# Shaping a minibinder against a Kribbella SH3 domain-containing protein

Target, an SH3 domain-containing protein from Kribbella (possibly a single domain of it): MSRLVNIGRVVAGTALAASSLAVINVSSAHAIDCSQSFPDNSPNSVLIAKPDSAYHTGPGAACAVKDHRSGQANILCYKFNEFGHRWFYARDLSTPNLTGWIWEGNTEGIAGVQPRRCGA

Starting binder, a 91-residue minibinder: QSSAAVRELGAIYQLFVRKKSQLEKFRKSGKFPLYKQPSDEYAKELEGLSPEERAEFAKKLEEIAKSGDSLESEAAKDLLEILSNVIARQQ

The site comprised strand residues of the target, including F80, H85, R86, W87 and W103, and loop residues such as K50, A61, F83 and E104. It mixed aromatic surfaces with charged groups. The starting binder met it with helix 5, helix 3 and the loop leading into helix 3. All structures and binding effects described here were computed predictions, not measurements.

## Helices 3 and 5 and the adjoining loop

A43→M/E81→D was expected to weaken binding. Binder A43 had rested against target W103, while binder E81 had hydrogen-bonded to target N81 and the backbone of A61. The variant had no reliable pose. Methionine may have crowded the tryptophan, or aspartate may have been too short to reach its partners.

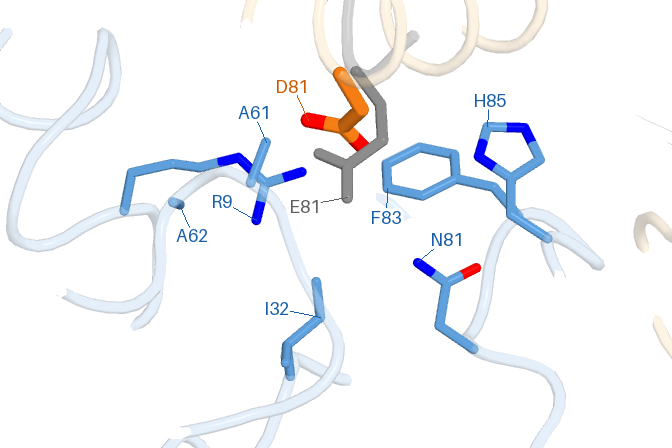
E81→D overlaid on the earlier pose near target A61, N81, F83 and H85, with the old side chain gray, the new one orange and target residues blue. These views use one predicted model apiece and draw its polar contacts as dashes; the text counts only contacts that most of the models share.

Once E47→Y/E81→R was in the sequence, predicted affinity was lower. Tyrosine could not keep binder E47's salt bridge to target K50, and arginine put a positive charge where E81 had accepted hydrogen bonds. Either could explain why no dependable pose emerged.

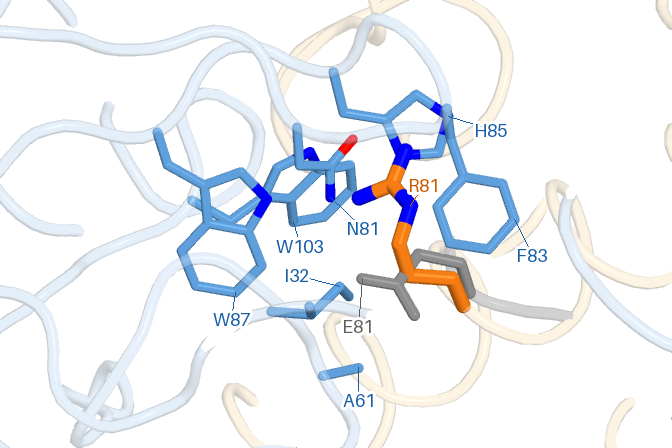
E81→R overlaid on the earlier pose near target A61, N81 and H85.

F26→W/K36→R in the binder strengthened modelled binding, and this variant became the running best. Binder R36 kept the lysine's packing on target F80 and added a salt bridge to target E104, despite lying near the positive target R86. The pose shifted, and binder S39 gained packing on target H85 and a hydrogen bond to W103. Arginine's broad charged tip plausibly helped, although W26, which made no steady contact, could have acted indirectly.

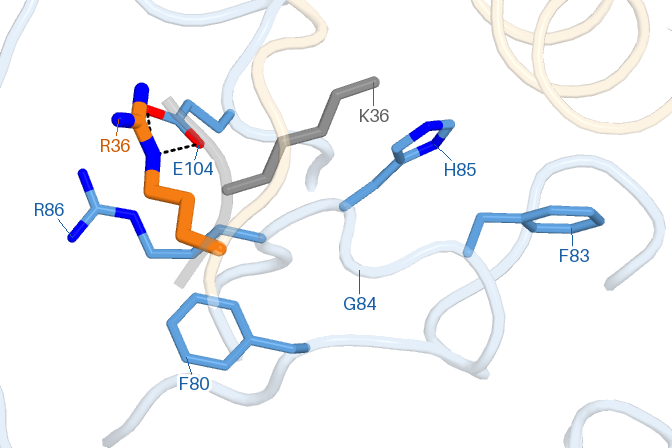
K36→R near target F80, R86 and E104.

D40→A/N85→M was expected to improve binding greatly, and both replacements were carried forward. Binder D40 had placed a negative charge beside target E104, whereas alanine simply packed against it. Binder M85 met the same target residues as asparagine had, A61, W87 and W103, but with a flexible, nonpolar chain suited to aromatic rings. Relief of repulsion and better packing may both have contributed as the pose adjusted.

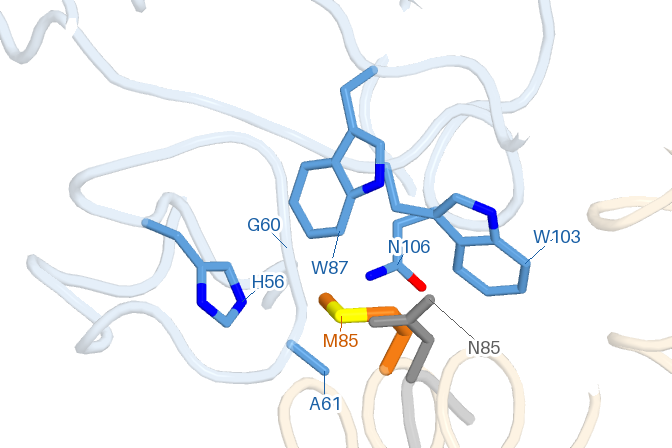
N85→M among target H56, A61, W87 and W103.

With I12→T/D78→V in place, predicted affinity was much lower. Binder D78 had hydrogen-bonded to target H85, which a valine side chain cannot do. Binder I12 had no steady target contact, but threonine might have unsettled helix 2. No trustworthy pose remained to distinguish these explanations.

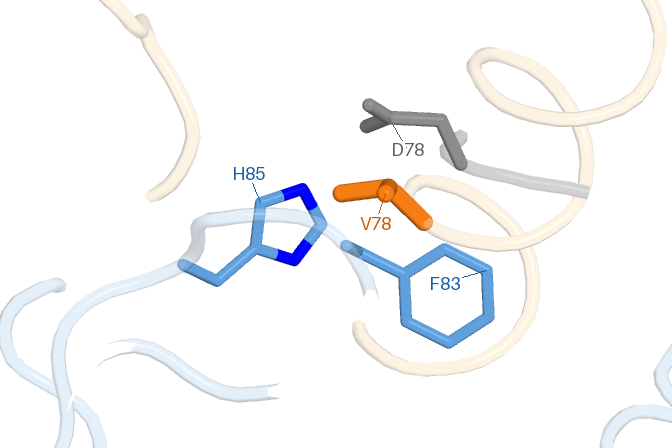
D78→V overlaid on the earlier pose beside target F83 and H85.

R36→S/E53→D greatly weakened modelled binding. Serine only grazed target F80 and E104, and in the shifted pose binder Q37 lost its backbone hydrogen bond to target G84. Binder position 53 had no steady contact either way, so the shorter side chain at 36 seemed the likelier cause.

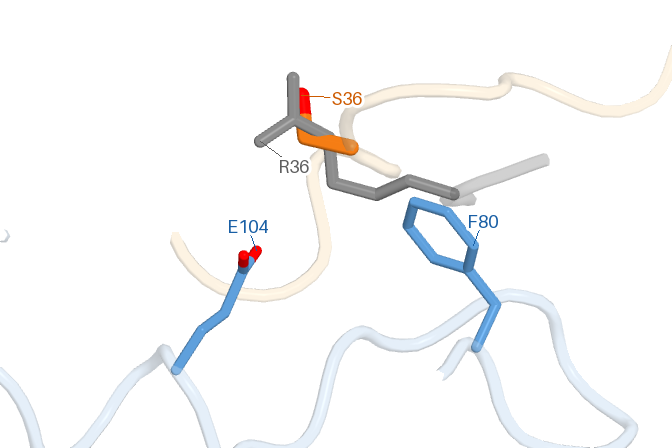
R36→S near target F80 and E104, with the old binder overlaid on the new pose.

## The outlying helices and helix 5

R7→P/E62→K was expected to leave binding about as it was, so the running best stood. Neither binder position, in helices 1 and 4, held a steady target contact before or after. The pose moved, but even a proline and a charge reversal appeared tolerable away from the interface.

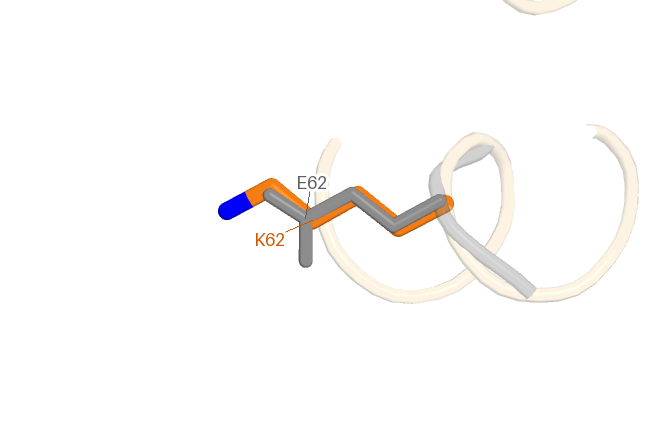
E62→K, with the old binder overlaid on the new pose and no target residue close enough to draw.

Once F57→Y/E62→I was introduced, computed affinity fell sharply. Neither of these helix 4 residues had steadily touched the target, yet the variant lacked a reliable pose. The contacts did not explain this result, though a disturbance of the binder's own fold was possible.

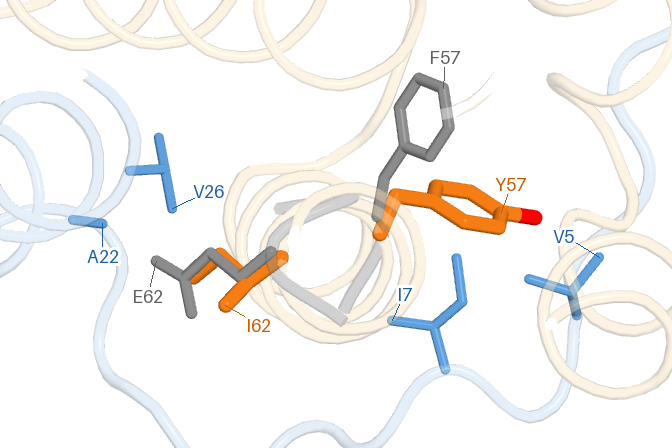
F57→Y/E62→I overlaid on the earlier pose, with target V5, I7, A22 and V26.

D78→F/M85→R made predicted binding much weaker, and no convincing pose was found. Phenylalanine removed the group that had hydrogen-bonded to target H85. Arginine brought a charge to where binder M85 had packed on target A61, W87 and W103. Burying that charge could have been costly, but the two effects were not separated.

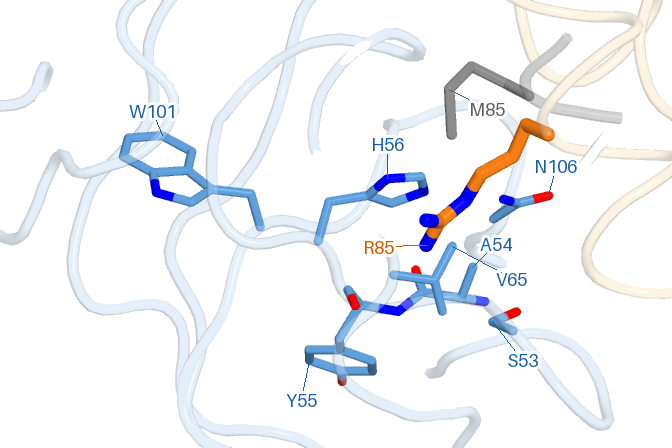
M85→R overlaid on the earlier pose near target Y55, H56, W101 and N106.

L80→M/I87→M was expected to make little difference and was not kept. Binder L80 had only brushed target V26, and neither methionine made a steady contact in the shifted pose. Although both sat in helix 5, these positions seemed to lie off its binding face.

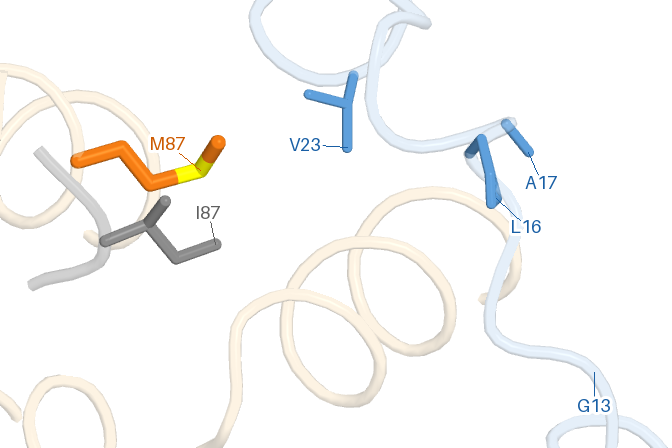
I87→M with target G13, L16, A17 and V23.

## The loop and its neighbours along the target strands

With L34→F/Y35→I in the sequence, predicted affinity was higher, making this the running best. Binder F34 packed on target R117, where leucine had made no steady contact; aromatic rings often pair well with arginine. Binder I35 only skimmed target F80 and G84. The pose shifted, bringing binder W26 onto target F83 and G84 but breaking the salt bridge from binder E47 to target K50. The new aromatic contacts may have outweighed such losses.

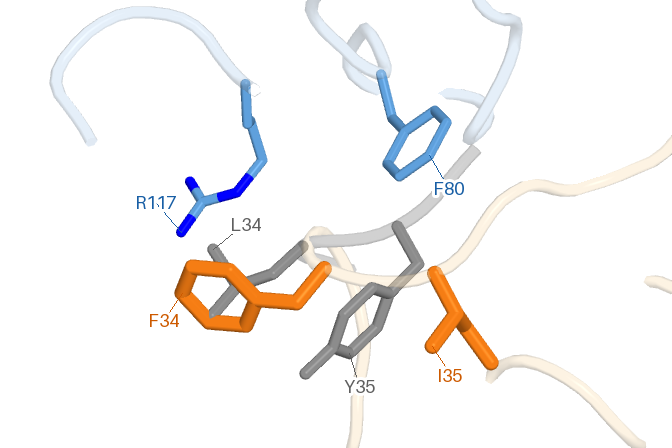
L34→F/Y35→I near target F80 and R117, with the old binder overlaid on the new pose.

R36→F/E74→A weakened modelled binding. Phenylalanine still packed on target F80 but could not form the salt bridge to E104, and binder A74 lost a faint contact with target F83. Binder W26 and F34 also lost their packing as the pose moved, while the E47 salt bridge returned. This suggested that bulk alone at position 36 was insufficient.

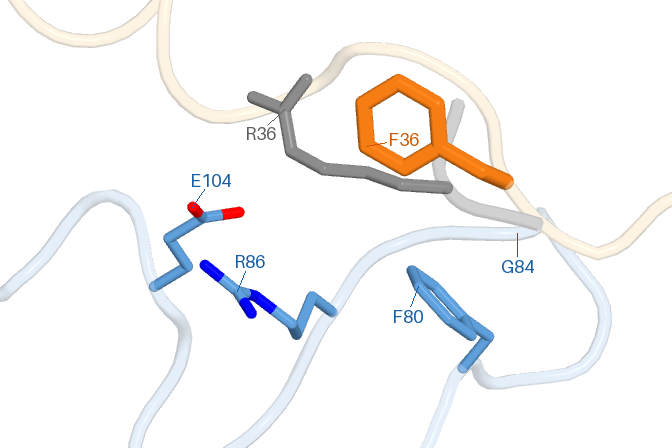
R36→F near target F80, R86 and E104.

I35→N/E81→K was expected to weaken binding severely, and it yielded no dependable pose. Binder I35 had made only glancing contacts, whereas E81 had hydrogen-bonded to target N81, H85 and the A61 backbone. Lysine cannot accept those bonds, making it the stronger suspect.

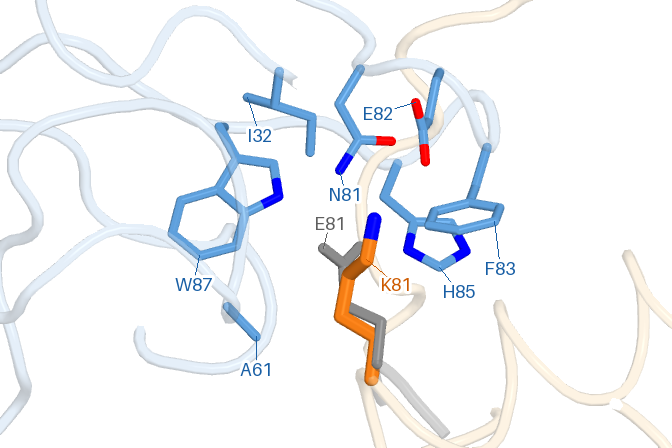
E81→K overlaid on the earlier pose near target A61, N81, F83 and H85.

Once I35→V/S39→A was present, computed affinity was far lower. Binder V35 still grazed target G84. Alanine at 39 stayed against target W103 but lost serine's hydrogen bond to it, along with the packing on target H85. Binder F34 and A40 also slipped off their partners. The missing hydroxyl may have helped hold the loop in position.

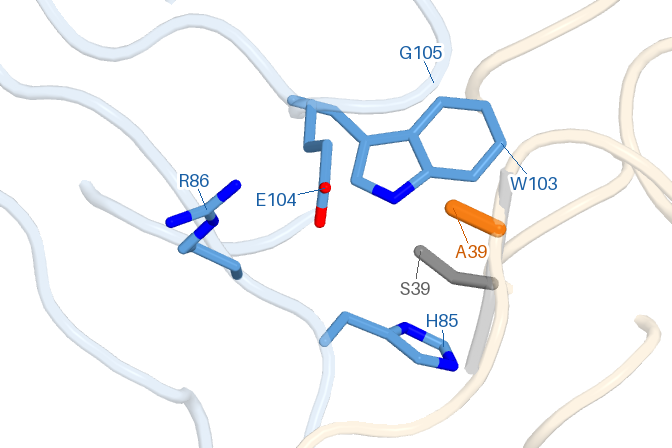
S39→A near target H85, W103 and E104.

S39→L/D78→F greatly reduced predicted binding. Binder S39 and D78 had both touched target H85, and each had supplied a hydrogen bond, to target W103 and H85 respectively. Larger, nonpolar side chains could make neither bond and may have crowded the histidine. The variant had no credible pose.

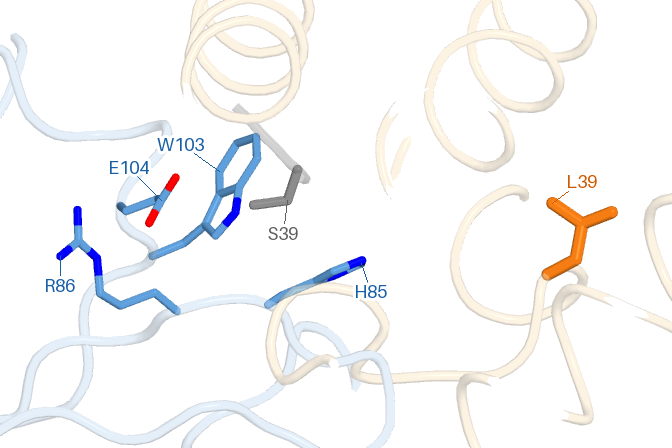
S39→L overlaid on the earlier pose near target H85, R86 and W103.

S39→G/E41→Q was expected to weaken binding markedly. Glutamine removed binder E41's negative charge from beside target E104, seemingly a benefit. Glycine, however, made only slight contact with target W103 and G105, and binder R36 and F34 left target F80 and R117 respectively. Losing the serine probably mattered more than easing the repulsion.

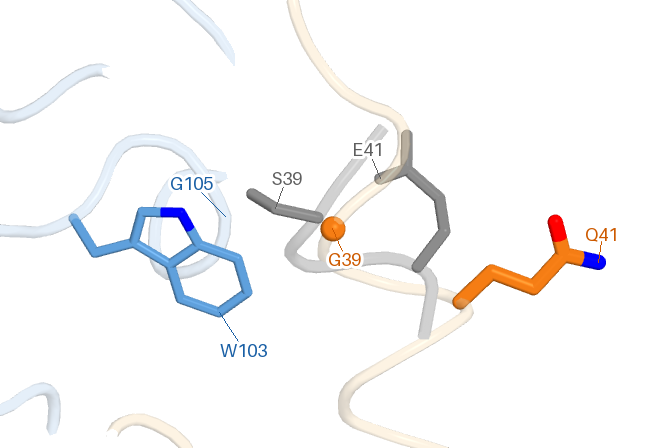
S39→G/E41→Q with target W103 and G105, the old binder overlaid on the new pose.

With S39→N/A40→P in place, predicted affinity dropped steeply, and no reliable pose was obtained. Asparagine can hydrogen-bond but may have been too large for serine's place against target H85 and W103. Proline could also have altered the start of helix 3, where binder A40 had packed on target E104.

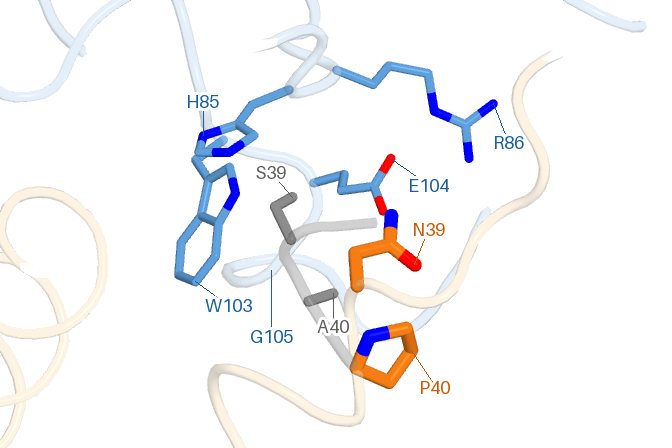
S39→N/A40→P overlaid on the earlier pose near target H85, W103 and E104.

F34→R/R36→W made modelled binding far weaker. Arginine at binder position 34 put a like charge where phenylalanine had packed on target R117, and tryptophan at 36 could not keep the salt bridge to target E104. Both were plausible causes, though the pose was too uncertain to tell.

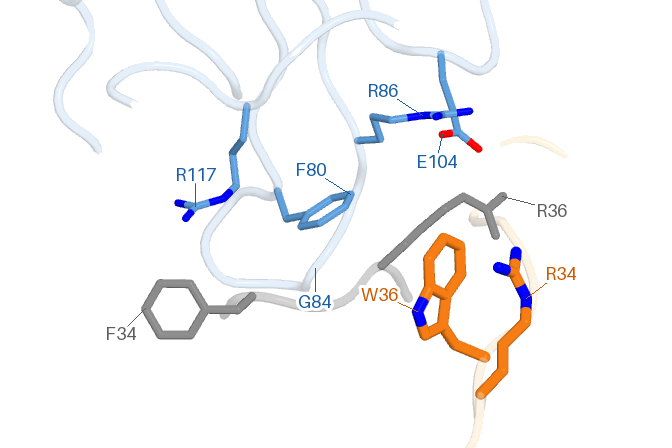
F34→R/R36→W overlaid on the earlier pose near target F80, E104 and R117.

R36→A/E81→D was expected to weaken binding greatly, and it gave no trustworthy pose. Both binder side chains became shorter. Alanine presumably could not reach target F80 and E104, and aspartate may have fallen short of target A61, N81 and H85.

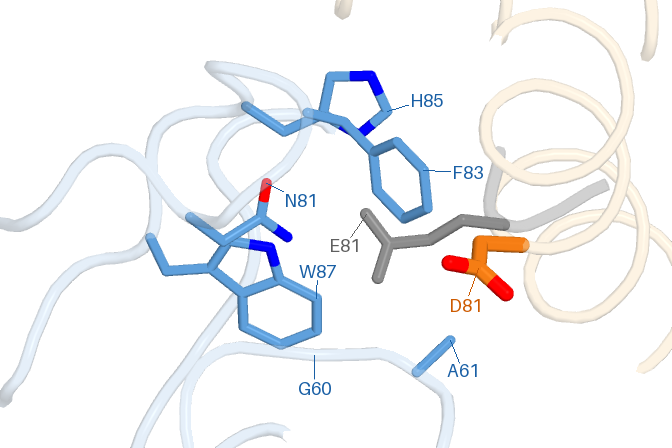
E81→D overlaid on the earlier pose near target A61, N81, H85 and W87.

## The whole interface

The best design overall carried F26→W/L34→F/Y35→I/K36→R/D40→A/N85→M. Its interface was confidently modelled, and its predicted binding was far stronger than that of the starting binder.

Final binder: QSSAAVRELGAIYQLFVRKKSQLEKWRKSGKFPFIRQPSAEYAKELEGLSPEERAEFAKKLEEIAKSGDSLESEAAKDLLEILSMVIARQQ

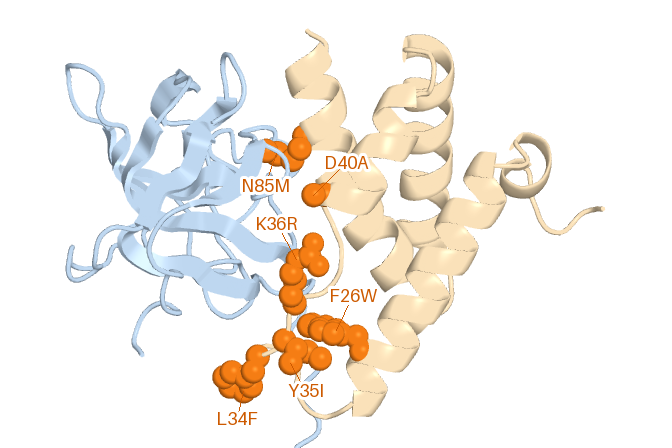
The final complex, with the target pale blue, the binder pale orange and the side chains that differ from the start shown as orange spheres.

Because replacements came in pairs, preferences at single positions remained inferences. In helix 5, the predictions favored a flexible, nonpolar methionine at binder position 85 against target H56, A61, W87 and W103, with binder I82 packing nearby. They also favored acidic hydrogen-bond acceptors around target H85: aspartate at binder position 78 and the longer glutamate at 81.

In and around the loop, they favored arginine at binder position 36 to span target F80 and E104, a small hydroxyl at 39 against target H85 and W103, and a small, neutral residue at 40 beside target E104. Aromatic rings at binder positions 26 and 34 covered target F83 and R117, while binder Q37 paired with the backbone of target G84.

The predictions argued against an acid at binder position 40, a positive charge at 34, 81 or 85, a nonpolar residue at 78, and a shorter side chain at 81. They also disfavored every tested substitute for binder R36 or S39.